# Mutating a minibinder against a DUF3617 protein

Target, a DUF3617 domain-containing protein from a Betaproteobacteria bacterium: MRKWMLVATAVWPLLAQAAQIEPGSWEFTVDMKAEGLGAFQPKPGPIVNTRCITPEQASNPAKVMSEAGARGECQFSNERDTGSEFSFDVRCKGRVPMEGSGKMRYSATTMDGDISLDGDAQGMRFTTRSHVSAKRLGPCTS

Starting binder, 87 residues: DELEEFIEELFEIVMAAAAAAARRRRRRRRRSFDFSRFRKLLRETFRKLREEYRRNRNDGGSPFDLILLYSAMAAIAAIYARYLASQ

This is the structural model for those sequences.
């Protein structure tokens, strides 16, 4: 009868592995626009780039969005991950203070979601709204 | 590259605002502002932003870093344009 408890513990680690993206080469498309900058409201075309997502990064999809050199100027909080959607709040210091939130739906091979930032440029309040989509292309080539 | 084209567009928008400010000052016979020096400063500022973008891209920066960089560039351009409009 105590052998059943050993089986139950083996199942627990498998359940903890749910809610990941696959590592590999991913194509990200970011479509950004700004509002509230007076007569100037730029809207660059979609930005497409490709990243190699490591197994470490794949085990934490939010890290794909938040890794890198802006880390020291931004604080992420209220992070939630349901296994198919992650969300966060963010506050950034710097030349243009900003704060906002993001929500990303994901599967093993896709991401799709939105990020909104509100900024204060010397008393001029503005908003940027970004749509992020991504898909896995295959193994990393390097 | 789309973001580099956007950086150039921001530069041109601010330069257009500078030209408008220069016309206003000439109509008012106020020619104390050195728009040539301002243009050089603005060009250097956007060159540095372009270098930061390329470094971020080459070092495997995140989609959030791109959004943050875009937001900062747009705000900086708007600050300069608003300042020039007040001249």
């Amino acid at each position: 009868m105590r052998k059943w408890m050993l089986v139950a513990t083996a199942v627990w680690p498998l359940l903890a592995q749910a809610a990941q993206i696959e590592p590999g080469s991913w194509e990200f498309t970011v479509d950004m626009k700004a509002e509230g900058l007076g007569a100037f409201q730029p809207k660059p075309g979609p930005i497409v780039n490709t990243r190699c997502i490591t197994p470490e990064q794949a085990s934490n999809p939010a890290k794909v969005m938040s890794e890198a050199g802006a880390r020291g100027e931004c604080q992420f909080s209220n992070e939630r991950d349901t296994g198919s959607e992650f969300s966060f709040d963010v506050r950034c210091k710097g030349r243009v203070p900003m704060e906002g939130s993001g929500k990303m739906r994901y599967s093993a091979t896709t991401m799709d979601g939105d990020i909104s930032l509100d900024g204060d440029a010397q008393g001029m309040r503005f908003t940027t709204r970004s749509h992020v989509s991504a898909k896995r292309l295959g193994p990393c080539t390097s | 590259d789309e973001l580099e084209e956007f950086i150039e567009e921001l530069f041109e928008i601010v330069m257009a605002a500078a030209a408008a400010a220069a016309r206003r000052r000439r109509r008012r016979r106020r020619r104390s502002f050195d728009f040539s020096r301002f243009r050089k400063l603005l060009r250097e500022t956007f060159r540095k932003l372009r270098e930061e973008y390329r470094r971020n891209r080459n070092d495997g920066g995140s989609p959030f870093d791109l959004i943050l960089l875009y937001s900062a560039m747009a705000a900086i351009a708007a600050i300069y344009a608003r300042y020039l409009a007040s001249q």

The site is a largely nonpolar face of target strands and loops, bordered by arginines. Binder helix 3 lies across it, helix 1 meets the target's F40–I47 stretch, and helix 2 sits at the edge. All structures and binding effects here are model predictions, not experimental findings.

Each design mutates the parent sequence, the best binder so far, and is compared with it.

## 1. What does F64W do in helix 3?

The modelled interaction gets weaker, and the parent sequence stays. Binder F64 nestles among target M65, F76, V90, C92, I115 and L117, whereas the tryptophan design has no reliable pose. The larger ring probably overfills this hydrophobic pocket.

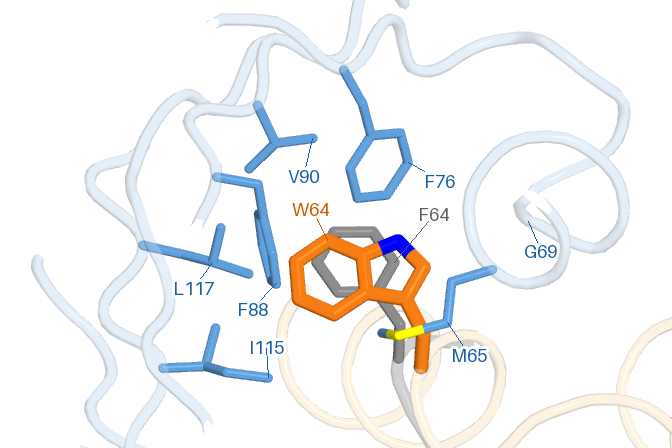
F64W near target M65, F76, V90 and I115, with the old side chain gray, the new one orange and target residues blue. Only one of the repeated predictions is pictured each time, with dashes for its possible hydrogen bonds; only those that persist from model to model count as bonds in the text.

## 2. How does L10F/D65N/L66E, in helices 1 and 3, fare?

It is inferior by the score and is dropped. Binder E66 trades packing against target N49 for a hydrogen bond, plus a salt bridge to target R51. Binder N65 adds a hydrogen bond to the target G69 backbone. However, binder F10 loses target F40, and binder F6 loses target P42. Lost packing may outweigh the polar gains, though no single mutation can be blamed.

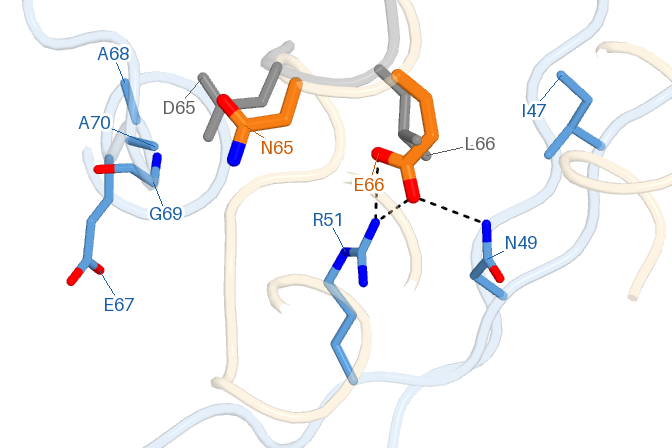
D65N/L66E near target N49, R51, A68 and G69.

## 3. What follows from A78V in helix 3?

The score is about level, so alanine stays. Valine keeps the contacts with target L37 and M124 and also reaches target F126. The position seems to tolerate a little more bulk without profiting from it.

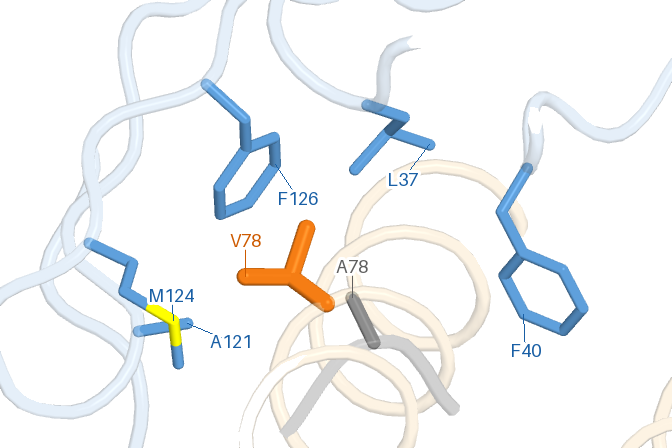
A78V near target L37, M124 and F126.

## 4. What is the effect of T45D in helix 2?

The modelled interaction gets stronger, and this design becomes the parent sequence. Threonine has no lasting target contact, while aspartate forms a salt bridge with target R95. Pairing opposite charges at the rim, with no packing to give up, likely explains the gain.

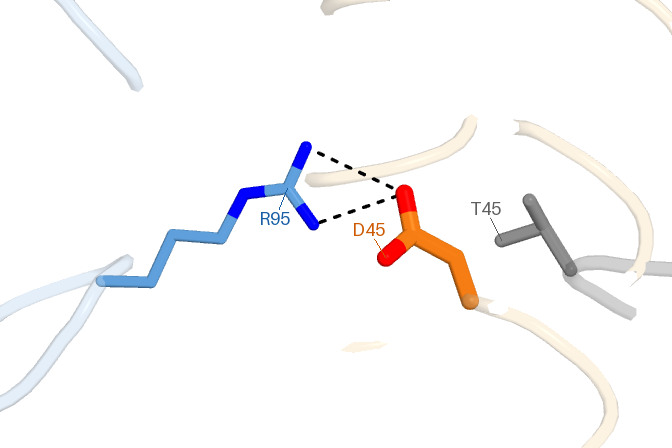
T45D near target R95.

## 5. How does L3F in helix 1 compare?

It is superior by the score and joins T45D in the parent sequence. Leucine rests against target I47 alone, but phenylalanine also reaches target M32 and P44. Its broad ring plausibly covers more of this nonpolar patch.

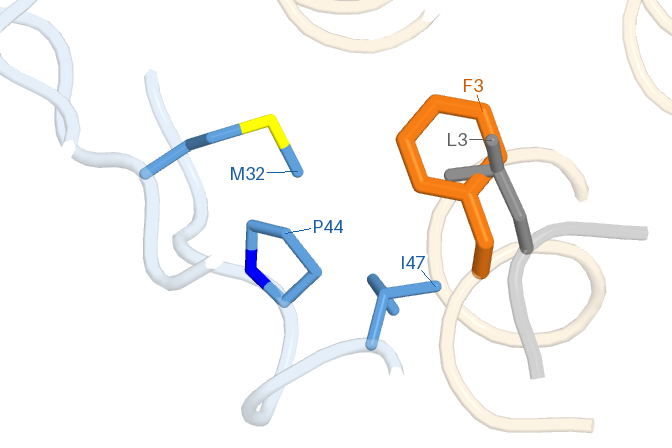
L3F near target M32, P44 and I47.

## 6. What happens with Y80W in helix 3?

This design is inferior by the score, so tyrosine remains. Either ring only grazes target R95. Elsewhere, binder R55 comes close to target R71. Repulsion between them may contribute, but the contacts at position 80 do not explain the loss.

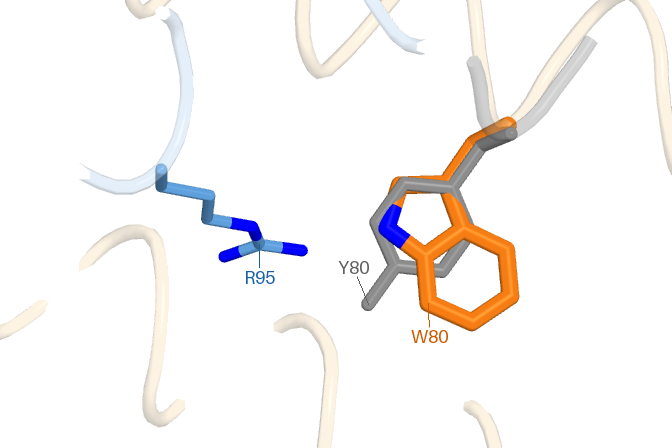
Y80W near target R95.

## 7. What does I67K do in helix 3?

The modelled interaction gets much weaker, and the mutation is discarded. Isoleucine fits against target V30, M32, I115 and S130, and with lysine the model cannot place the binder confidently. Burying a charge in these mostly nonpolar surroundings is probably costly.

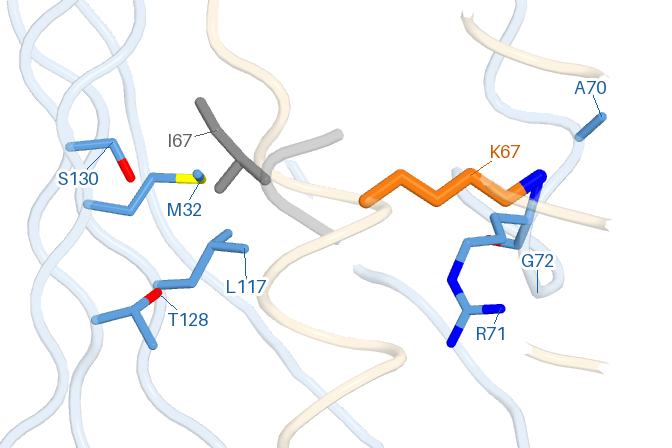
I67K laid onto the earlier design's pose, near target M32, L117, T128 and S130.

## 8. How does A75W in helix 3 fare?

It is far inferior by the score and is set aside. Tryptophan keeps alanine's contacts with target V96 and F126 and adds target A121, but binder I79 loses target A121 and Q122. The big ring probably wedges apart surfaces that alanine lets sit close.

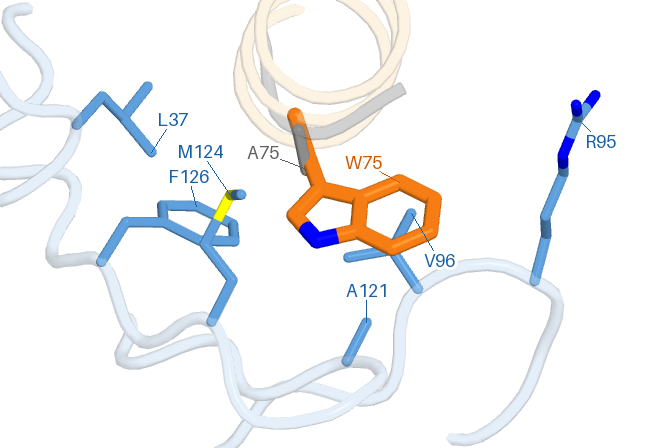
A75W near target V96, A121 and F126.

## 9. What comes of N56V in helix 2?

The modelled interaction is essentially unchanged, as is the parent sequence. Neither side chain engages the target consistently. A hydrogen bond appears elsewhere, from binder R82 to the target Q122 backbone, without evident benefit.

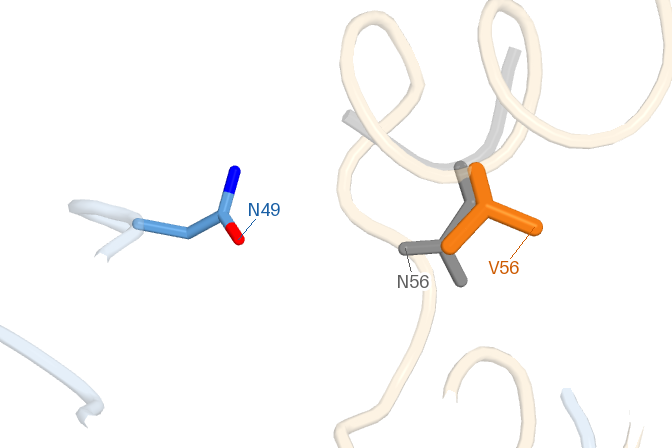
N56V near target N49.

## 10. What is the effect of Y70W in helix 3?

The modelled interaction gets weaker, so the mutation is not kept. Tyrosine lies against target M32, K33, A34, P44 and T128 and hydrogen-bonds to the A34 backbone. Tryptophan retains that packing and adds target P42, but lacks the bond. The lost bond need not be the cause, since the bulkier ring may simply fit less well.

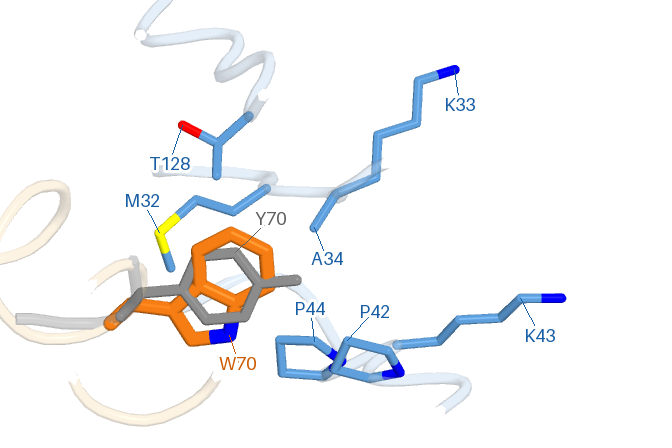
Y70W near target M32, A34, P42 and P44.

## 11. How does E2Q in helix 1 compare?

It is inferior by the score, and glutamate stays. Binder E2 only brushes the target from P44 to I47, and glutamine brushes just P46 and I47. A negative charge is removed, but such faint contacts leave the result unexplained.

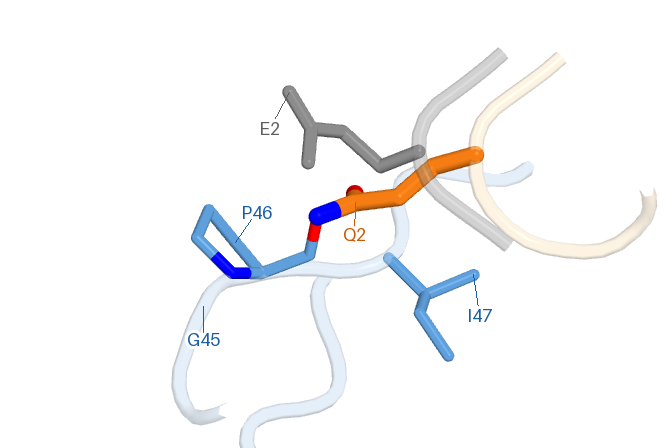
E2Q near target G45, P46 and I47.

## 12. What happens with L69N/I76T/A81P in helix 3?

The modelled interaction gets much weaker, and all three are dropped. Binder position 69 loses target R71, position 81 loses target F40, and position 76 exchanges packing on target R95 for a hydrogen bond. Binder A75 also loses target V96. Both reduced packing and a helix-disrupting proline could matter, but their effects cannot be separated.

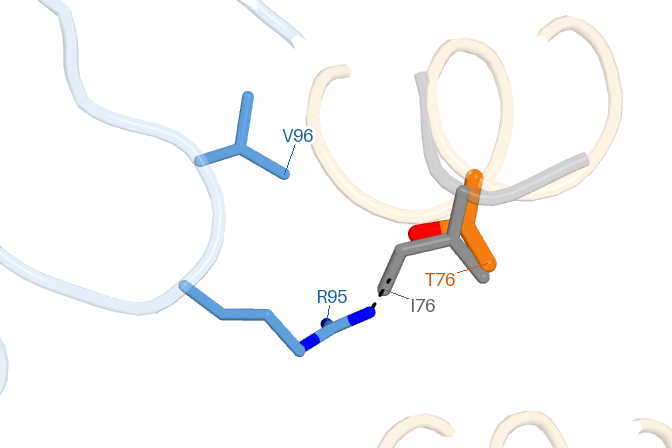
I76T near target R95 and V96.

## 13. What follows from L49Y/E52K/L69E, in helices 2 and 3?

The score hardly moves, so the parent sequence stands. Binder position 52 swaps its salt bridge with target R71 for one with target E73. Binder E69 gives up leucine's contact with target R71, and binder Y49 merely skims target R95. The new charge pair may offset the losses.

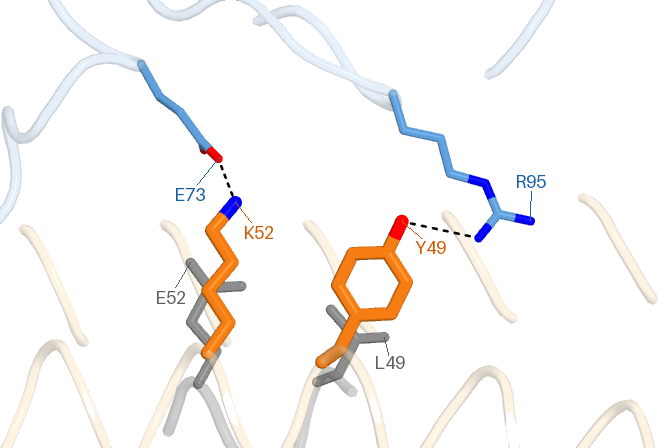
L49Y/E52K near target E73 and R95, with the old binder laid onto the new pose.

## 14. What does Y70L do in helix 3?

The modelled interaction holds about steady, and tyrosine is retained. Leucine touches only target M32 and I47 and cannot hydrogen-bond to target A34, while binder Y53 gains a bond to target N49. Tyrosine's bond thus seems dispensable, which points toward size or shape as the trouble with Y70W.

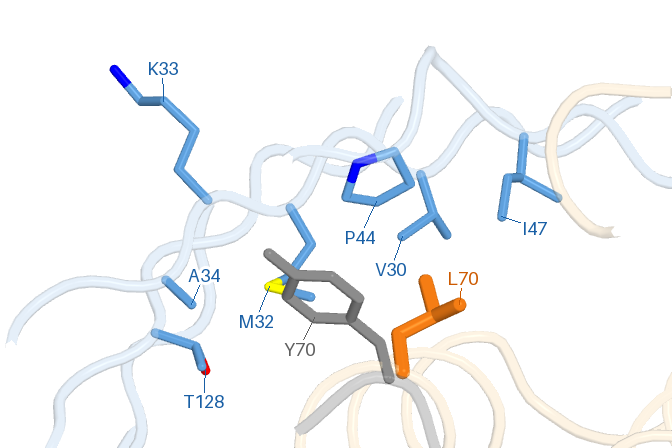
Y70L near target M32, A34 and I47.

## 15. How does I13R/A72Y/A81R, in helices 1 and 3, fare?

It is superior by the score and becomes the parent sequence. Binder A72 barely reaches target R71 and M98, whereas tyrosine lies against target R71, R95 and V96. Both new arginines preserve contact with target F40. Aromatic rings pair well with arginine, making A72Y a plausible contributor, but it is never tested alone.

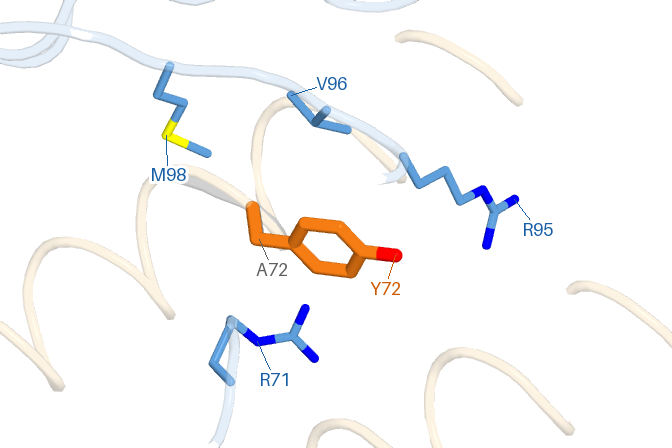
A72Y near target R71, R95, V96 and M98.

## 16. What comes of A85L in helix 3?

The score is much the same, and alanine stays. Neither residue holds a target contact, so the added bulk seems to have nothing to cover. Binder V14 newly touches target F40, to no clear effect.

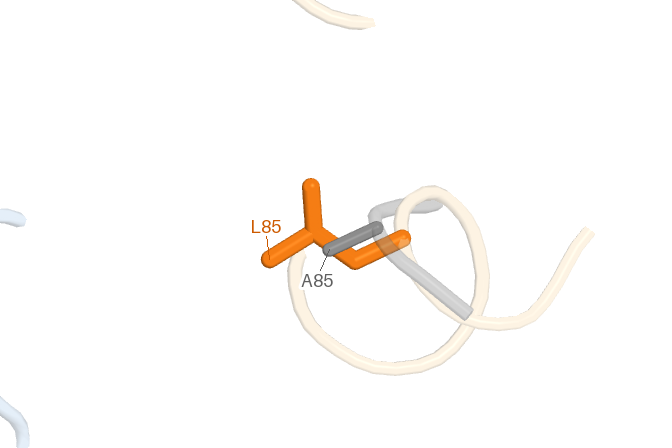
A85L, with no target residue close enough to be drawn.

## What the predictions favor

The best design carries L3F/I13R/T45D/A72Y/A81R. It is far superior to the start by the score, and its interface is predicted with confidence.

Final binder: DEFEEFIEELFERVMAAAAAAARRRRRRRRRSFDFSRFRKLLREDFRKLREEYRRNRNDGGSPFDLILLYSYMAAIAAIYRRYLASQ

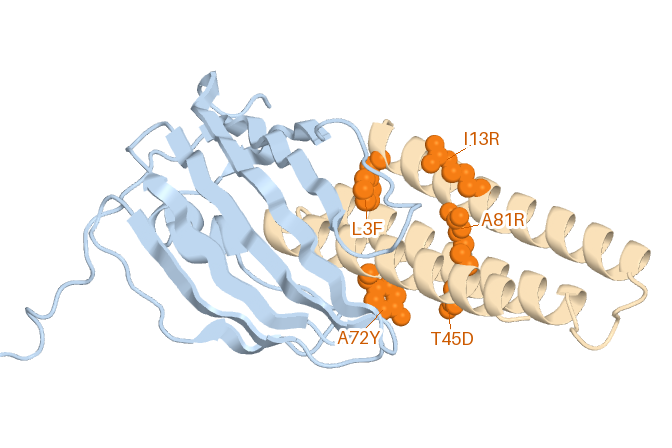
The final complex, with the target pale blue, the binder pale orange and the side chains that differ from the start as orange spheres.

The predictions favor a closely fitted hydrophobic core on binder helix 3: phenylalanine at 64 in the pocket around target F76 and V90, a nonpolar residue at 67 against target V30 and I115, and a small one at 75 against target V96 and F126. Position 70 accepts tyrosine or leucine, and 78 accepts alanine or valine.

Around this core, they favor phenylalanine at binder position 3 against target P44 and I47, aspartate at 45 facing target R95, and glutamate at 2, for unclear reasons. Tyrosine at 72 beside target R71 and R95 is supported only together with arginines at 13 and 81, which rest on target F40.

The changes to avoid are tryptophan at binder positions 64, 70, 75 or 80 and lysine at 67. The combined mutations also suggest, less certainly, avoiding proline within helix 3 and polar contacts gained at the expense of packing.